Designing a minibinder against a Haloferacaceae response regulator

The target is a Haloferacaceae response regulator with a CheY-like receiver domain and a winged-helix DNA-binding domain.

Target sequence, which may cover only one domain: MTLTAADVPLKRPTVLVADDEVALTDSIAVWLSDSYRVRTAYDGHEALREFGPSVDIVLLDRHMPGLSGEHVMARLNEMSANPQAALLTATSTDDFRSEVDELGFDAYLTKPISKTELLGVVSDLAAAASESAQH

Starting minibinder: SEKYLDKMLKLLEKYGVGPEDYDIEPLEEYQRRLDDPNLSEEERNEIEGEFGQHVLRIIREYRKRKAQQ

Here is the predicted structure of the unmutated complex.
């Protein structure tokens, strides 16, 4: 499709991936880059610096040095930001789901991360983000 | 267009993992599976996921060895 000023299509959603295991973060970015614009961060403070109004979806590792994924999400809530959010975790969510649901996470991915499950979750989050952006 | 193997080799190189630090044959086998013209999108995603996880194990073991030196 050739774009013109009169035919600007919807831009690809932007996903911020934050995980302190740099190789995992970069691998996830490779998996998503065919369909999404991807930003990466390797700790919680970087995640906050990389976040901005153009970010539609955040994927946050639970255990990062400095600020945990939960702390990053709490900071985004204080800013009145409302990205679609998934928590990445090494453990089953059964033990902490109510706490993270209260923070506003929309999805959970258990490590090791399946490309197929990741794409499915991110696709669902992107659809939800698109509906929200129409306001 | 860039093959998935090339993307994975770049990732290894980025983390200092040289060709002497791993066996290339399993990675080439993943690429041969990806080269099948009859793959569905779902099958491709599964193979790429397995390939990526294999490369991550290589990087993790490499970094573990370096941290112990």
């Amino acid at each position: 499709m050739t774009l013109t000023a009169a035919d600007v299509p919807l831009k690809r959603p932007t996903v911020l991936v934050a995980d302190d295991e740099v190789a995992l973060t970069d691998s996830i970015a490779v998996w998503l880059s065919d369909s999404y614009r991807v930003r990466t961060a390797y700790d919680g403070h970087e995640a906050l610096r990389e976040f901005g109004p153009s970010v539609d979806i955040v994927l946050l590792d639970r255990h990062m040095p400095g600020l945990s994924g939960e702390h990053v999400m709490a900071r985004l809530n204080e800013m009145s930001a409302n990205p679609q959010a998934a928590l990445l975790t090494a453990t089953s969510t059964d033990d902490f789901r109510s706490e993270v649901d209260e923070l506003g996470f929309d999805a959970y991915l258990t490590k090791p991360i399946s490309k197929t499950e990741l794409l499915g979750v991110v696709s669902d989050l992107a659809a939800a983000a698109s509906e929200s952006a129409q306001h | 267009s860039e093959k998935y193997l090339d993307k994975m080799l770049k990732l290894l190189e980025k983390y200092g993992v040289g060709p002497e630090d791993y066996d290339i044959e399993p990675l080439e086998e993943y690429q041969r599976r990806l080269d099948d013209p009859n793959l569905s999108e779902e099958e491709r995603n599964e193979i790429e996921g397995e390939f990526g996880q294999h490369v991550l194990r290589i990087i993790r073991e490499y970094r573990k060895r370096k941290a112990q030196q």

Every structure and every effect on binding described here is a computer prediction, not a measurement.

What does K14Y+Q53W, which puts aromatic rings on binder helices 1 and 3, do for a starting design with no reliable placement on the target? The variant underperforms in silico. It cannot be placed reliably either, so contacts offer no explanation. The start remains the incumbent, the best design so far, on which the next variant is built.

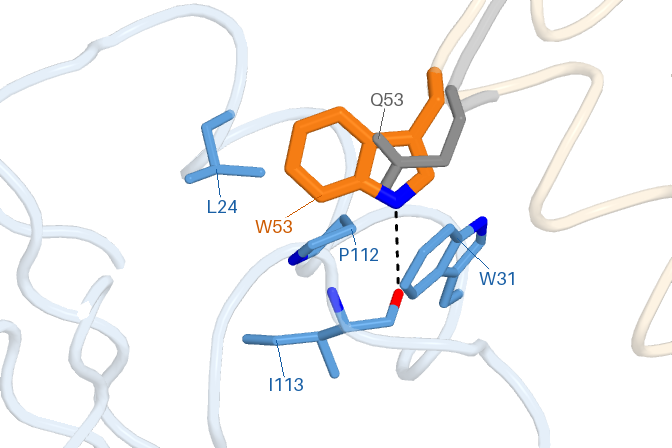
Q53W is shown near target L24, W31, P112 and I113, with the old side chain gray, the new one orange and target residues blue. These views use one predicted model apiece and draw its polar contacts as dashes; only those that persist from model to model count as bonds in the text.

How does Y4F+R63K fare, again with no established contacts to go on? The pair is predicted to be beneficial and is carried forward. The binder now has a defined position, with F4 against target W31 and K63 making no lasting contact. Dropping the hydroxyl may suit a nonpolar patch, but neither mutation is tested alone.

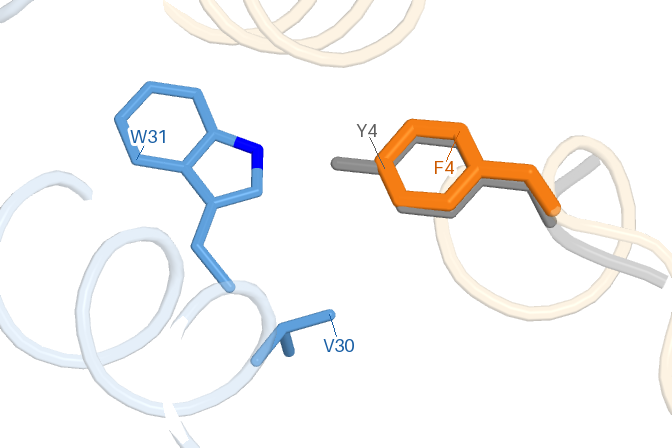
Y4F is shown with target V30 and W31.

Binder G49 grazes target W31 and K115, and R60 forms a salt bridge with target E21, so what follows from G49Q+R60Y? The variant underperforms by a wide margin in silico and loses its defined position. Glutamine may crowd a spot where glycine fits, and tyrosine cannot replace arginine's positive charge.

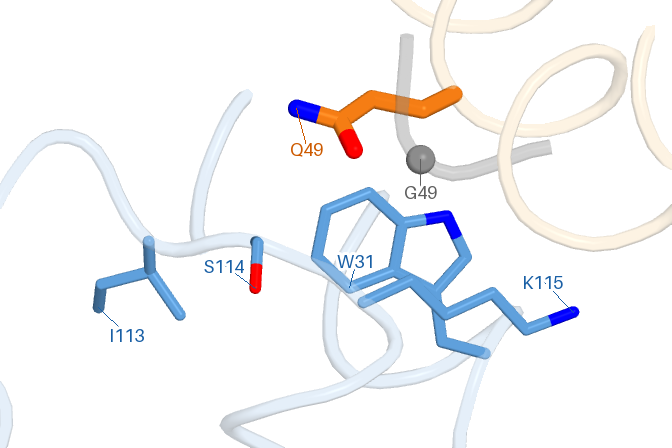
G49Q is shown with target W31, I113, S114 and K115.

What about F4L+G49A, which alters the ring resting on target W31 and the same glycine? The prediction is strongly deleterious, with no dependable binding mode. Leucine may cover the tryptophan less well than a flat ring does, or even a methyl group may be too much at position 49.

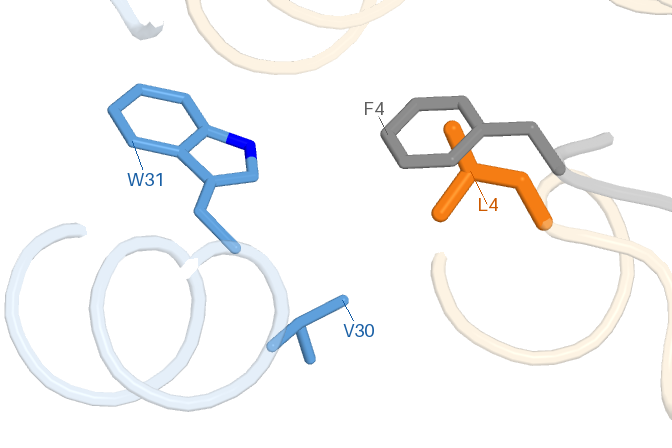
F4L is shown beside target V30 and W31.

Binder L11 lies against target S27, while Q53 hydrogen-bonds to the backbone of target I113. How does L11S+Q53N compare? It underperforms the incumbent in silico, and its placement is uncertain. Both new side chains are shorter and may no longer reach their partners.

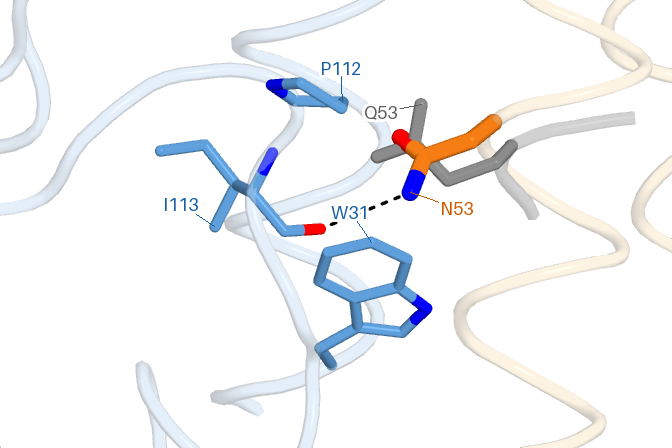
Q53N is shown with target W31, P112 and I113.

Binder E48 forms a salt bridge with target K115 and uses its backbone to hydrogen-bond to target W31. What does E48Q do? This mutation is predicted to be deleterious and leaves the complex poorly defined. Glutamine has nearly the shape of glutamate, which points to the lost charge as the cause.

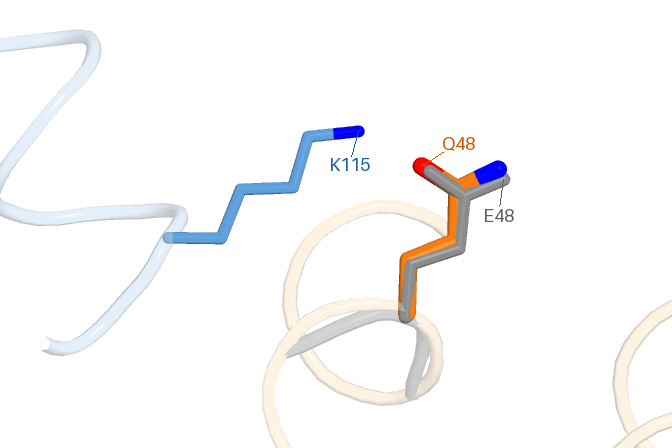
E48Q is overlaid on the earlier design's pose, beside target K115.

Binder M8 only brushes target V30, and E28, on helix 2, has no consistent target partner. What comes of M8Q+E28L? The variant far outperforms the incumbent in silico and takes its place. Q8 still just brushes V30 and L28 gains no stable contact, so the contacts do not explain the gain. An effect on the binder's own fold is possible.

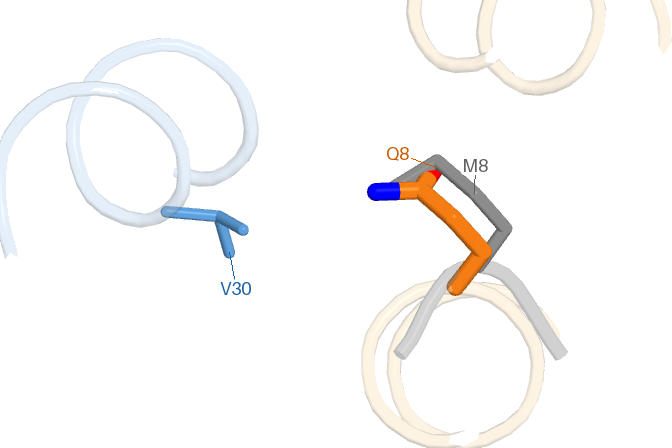
M8Q is shown beside target V30.

What happens when K14M replaces the lysine that forms a salt bridge with target D26? In silico, the variant underperforms. Methionine still lies against D26, but a neutral side chain probably makes a poorer partner for a carboxylate than a positive one.

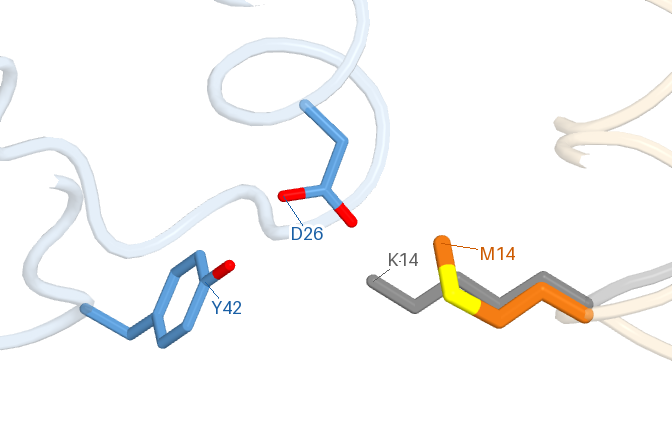
K14M is shown with target D26 and Y42.

And if K14Y+E48Y puts tyrosines in place of the salt-bridge partners of target D26 and K115? The combination is predicted to be highly deleterious. No trustworthy arrangement emerges, plausibly because charge pairs are removed from helix 1 and helix 3 at once.

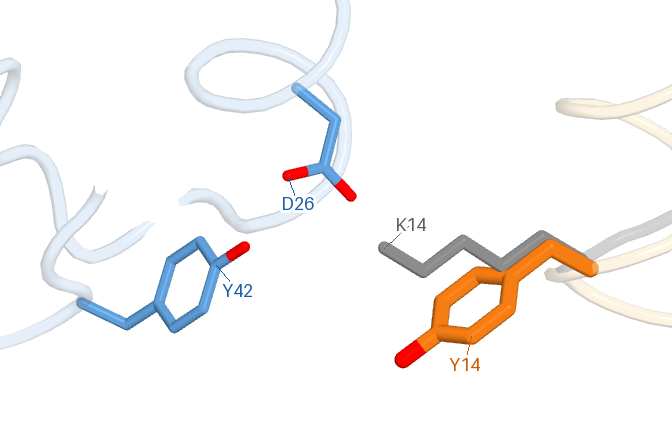
K14Y is overlaid on the earlier design's pose, near target D26 and Y42.

With binder Q8 at the edge of target V30 and L28 lacking a regular partner, how does Q8L+L28E turn out? It underperforms badly in silico and cannot be placed with confidence. These positions again matter more than their contacts suggest, though their separate roles remain unknown.

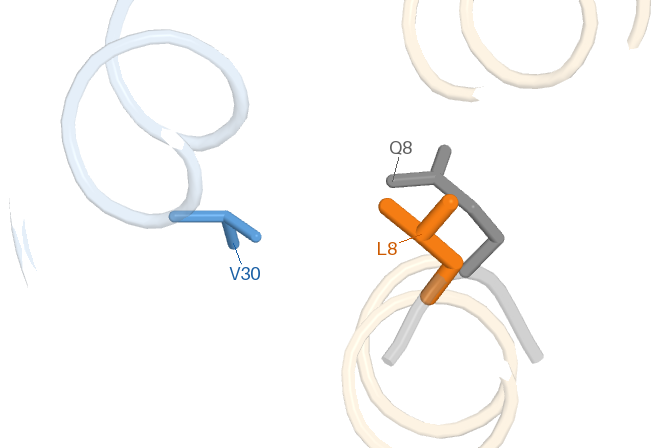
Q8L is shown beside target V30.

Binder Y15 rests on target V22 and A23 and hydrogen-bonds to their backbone and to target D26, while N45 touches and hydrogen-bonds to target K115. What does Y15W+N45D bring? Its predicted effect is strongly deleterious. W15 keeps the packing without the hydrogen bonds, and D45 forms a salt bridge with K115. Tryptophan may be too bulky, or D45 may repel the binder's nearby E48. A new salt bridge does not guarantee a better design.

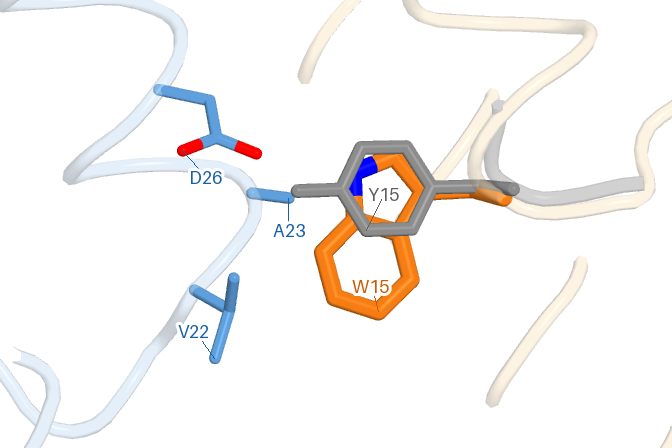
Y15W is shown with target V22, A23 and D26.

How about Y15R+K63R, which changes that same tyrosine and a lysine with no lasting target contact? The variant greatly underperforms in silico and has no clear binding mode. Although arginine could in principle pair with target D26, its long, charged side chain may sit poorly on nonpolar V22 and A23. The return to R63 could also contribute.

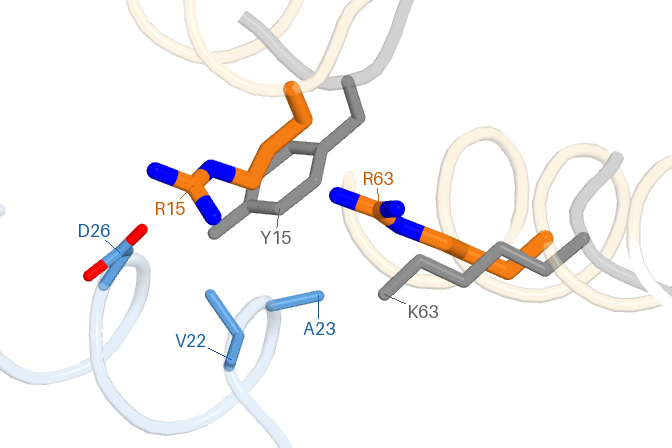
Y15R+K63R is shown with target V22, A23 and D26.

Binder K7 lies along target V30 and forms a salt bridge with target D34, while E48 pairs with target K115 but sits near the like charge of D34. What is the effect of K7A+E48G? It is predicted to be severely deleterious, and the placement becomes unreliable. Neither new residue can form a salt bridge, and glycine may also loosen helix 3.

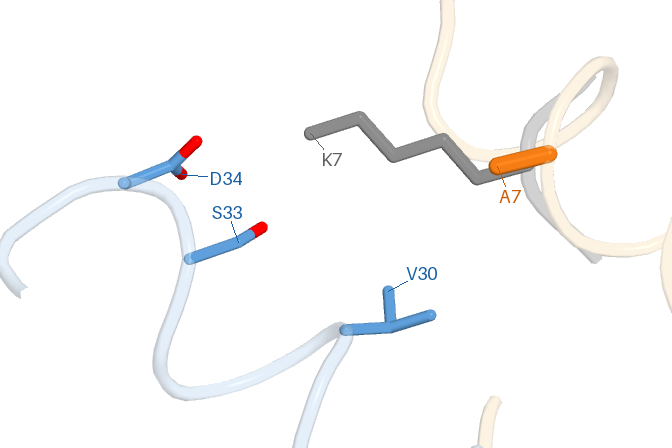
K7A is overlaid on the earlier design's pose, near target V30, S33 and D34.

What if N45W swaps the asparagine hydrogen-bonded to target K115 for a large ring? The variant underperforms sharply in silico. W45 touches target K115 and L119 but gives up the hydrogen bond, suggesting that extra contact does not make up for a small polar partner here.

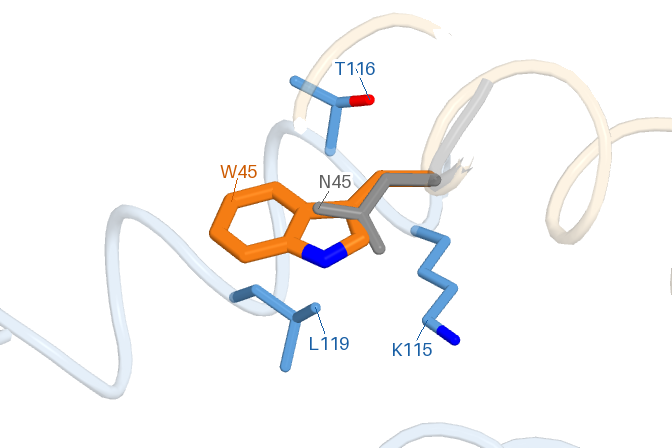
N45W is shown with target K115, T116 and L119.

Binder L56 nestles against target A23, L24 and S27. How does the design respond to L56H? The mutation is predicted to be strongly deleterious, leaving no well-defined complex. A polar ring is probably a poor match for this largely nonpolar patch.

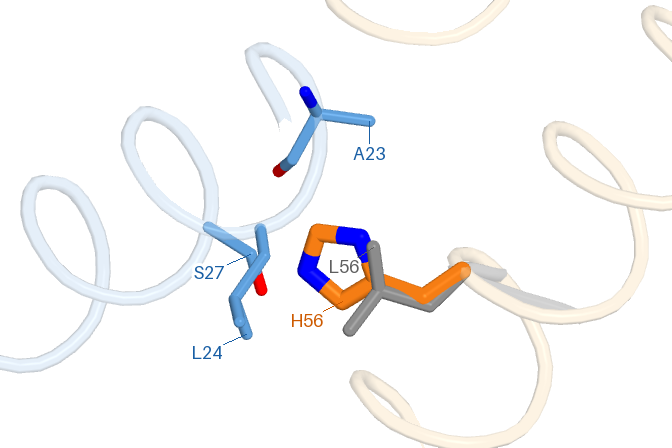
L56H is overlaid on the earlier design's pose, near target A23, L24 and S27.

Where does N45Y+L56A land, enlarging the partner of target K115 while shrinking that leucine? It heavily underperforms in silico, again without a dependable placement. Alanine likely leaves a gap and tyrosine may share tryptophan's difficulty at position 45, but their shares cannot be separated.

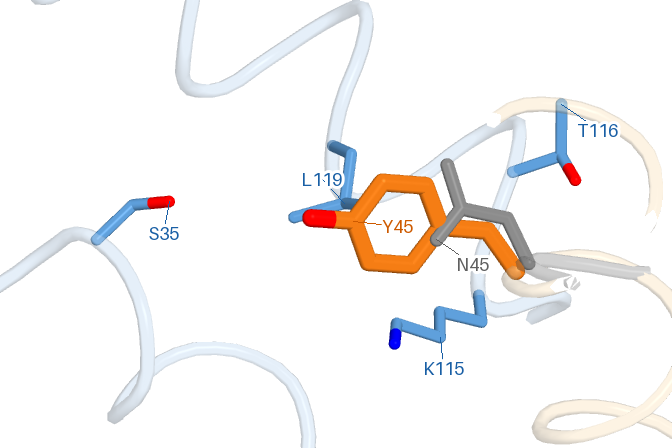
N45Y is overlaid on the earlier design's pose, near target S35, K115, T116 and L119.

What does E48A do alone, removing both the attraction to target K115 and the like charge near target D34? The predicted result is highly deleterious, and the binder has no settled position. Together with E48Q, this suggests that the salt bridge is worth more than the repulsion costs.

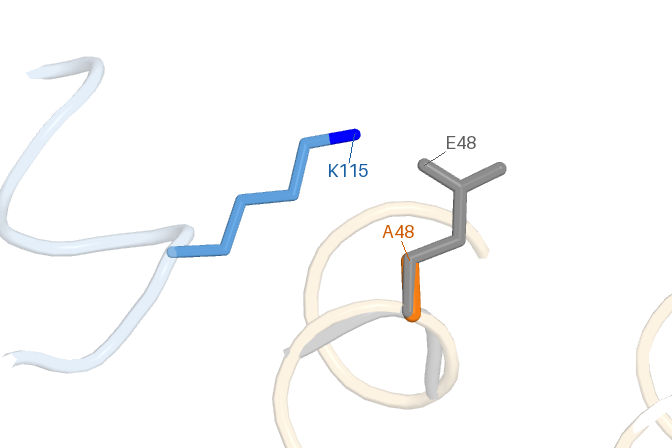
E48A is overlaid on the earlier design's pose, beside target K115.

Binder F4 covers target V30 and W31 in the incumbent. What does the larger ring of F4W change? The mutation is predicted to be roughly neutral, so F4 stays. W4 keeps both contacts and reaches target K115, and E48 is no longer close to target D34. However, the hydrogen bonds from N45 to K115 and from the E48 backbone to W31 disappear, so gains and losses may cancel.

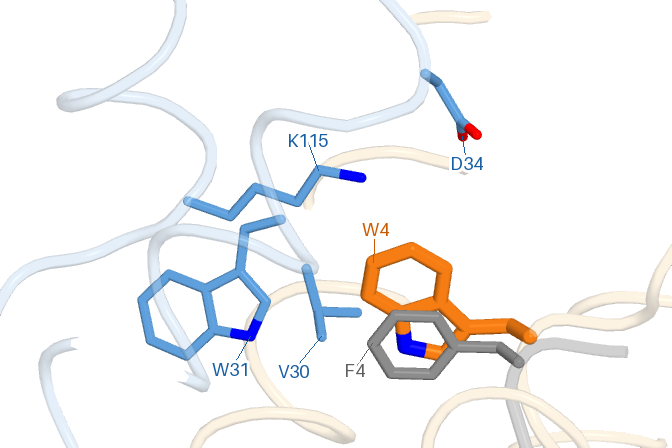
F4W is shown with target V30, W31, D34 and K115.

How does Y15Q fare, replacing the ring that sits on target V22 and A23 and hydrogen-bonds to their backbone and to target D26? It outperforms the incumbent by a large margin in silico and is kept. Q15 still touches V22 and A23, without those hydrogen bonds. Elsewhere, K14 gains a hydrogen bond to target Y42 and K7 loses its salt bridge with target D34. Glutamine is smaller than tyrosine, tryptophan or arginine and may let helix 1 settle more favorably. Lost hydrogen bonds are therefore an unlikely explanation for the Y15W+N45D result.

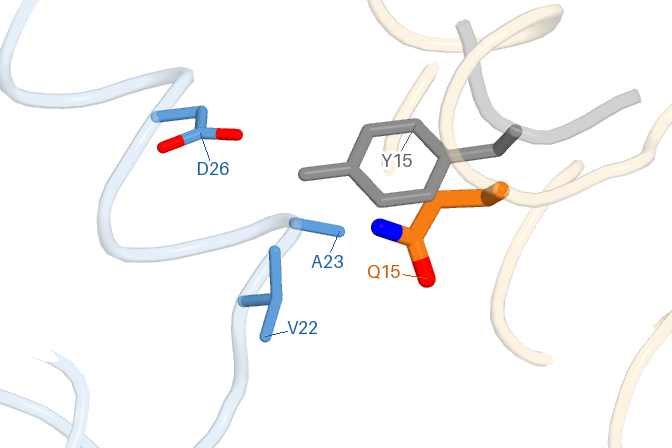
Y15Q is shown with target V22, A23 and D26.

The best design overall carries Y4F+M8Q+Y15Q+E28L+R63K. It far outperforms the start in silico, and its interface is predicted with confidence.

Its sequence: SEKFLDKQLKLLEKQGVGPEDYDIEPLLEYQRRLDDPNLSEEERNEIEGEFGQHVLRIIREYKKRKAQQ

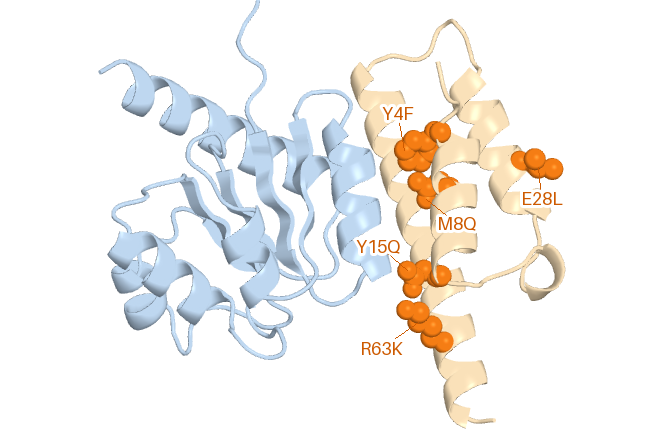
The whole final complex is shown with the target pale blue, the binder pale orange and the side chains that differ from the start as orange spheres.

The predictions favor a binder whose helices 1 and 3 lay nonpolar side chains along the target helix that runs through V22 to W31. That means an aromatic ring at binder position 4 for target V30 and W31, leucine at 56 for target A23, L24 and S27, and probably leucine at 11 for target D26, S27 and V30. Binder I59 adds a contact with target A23, and glutamine is the preferred residue at 15.

Around this core, they favor matched charges and polar partners. Single mutations support binder K14 for target D26, and E48 and N45 for target K115. The model also pairs binder R60 with target E21 and Q53 with the backbone of target I113, both changed only alongside other mutations, and R44 with target D34, which is untested. Binder Q8 and L28 are favored as a pair for reasons the contacts do not reveal. The predictions argue against neutralizing position 14 or 48, placing a polar ring at 56 or a large ring at 45, and, less certainly, adding bulk at 15 or 49.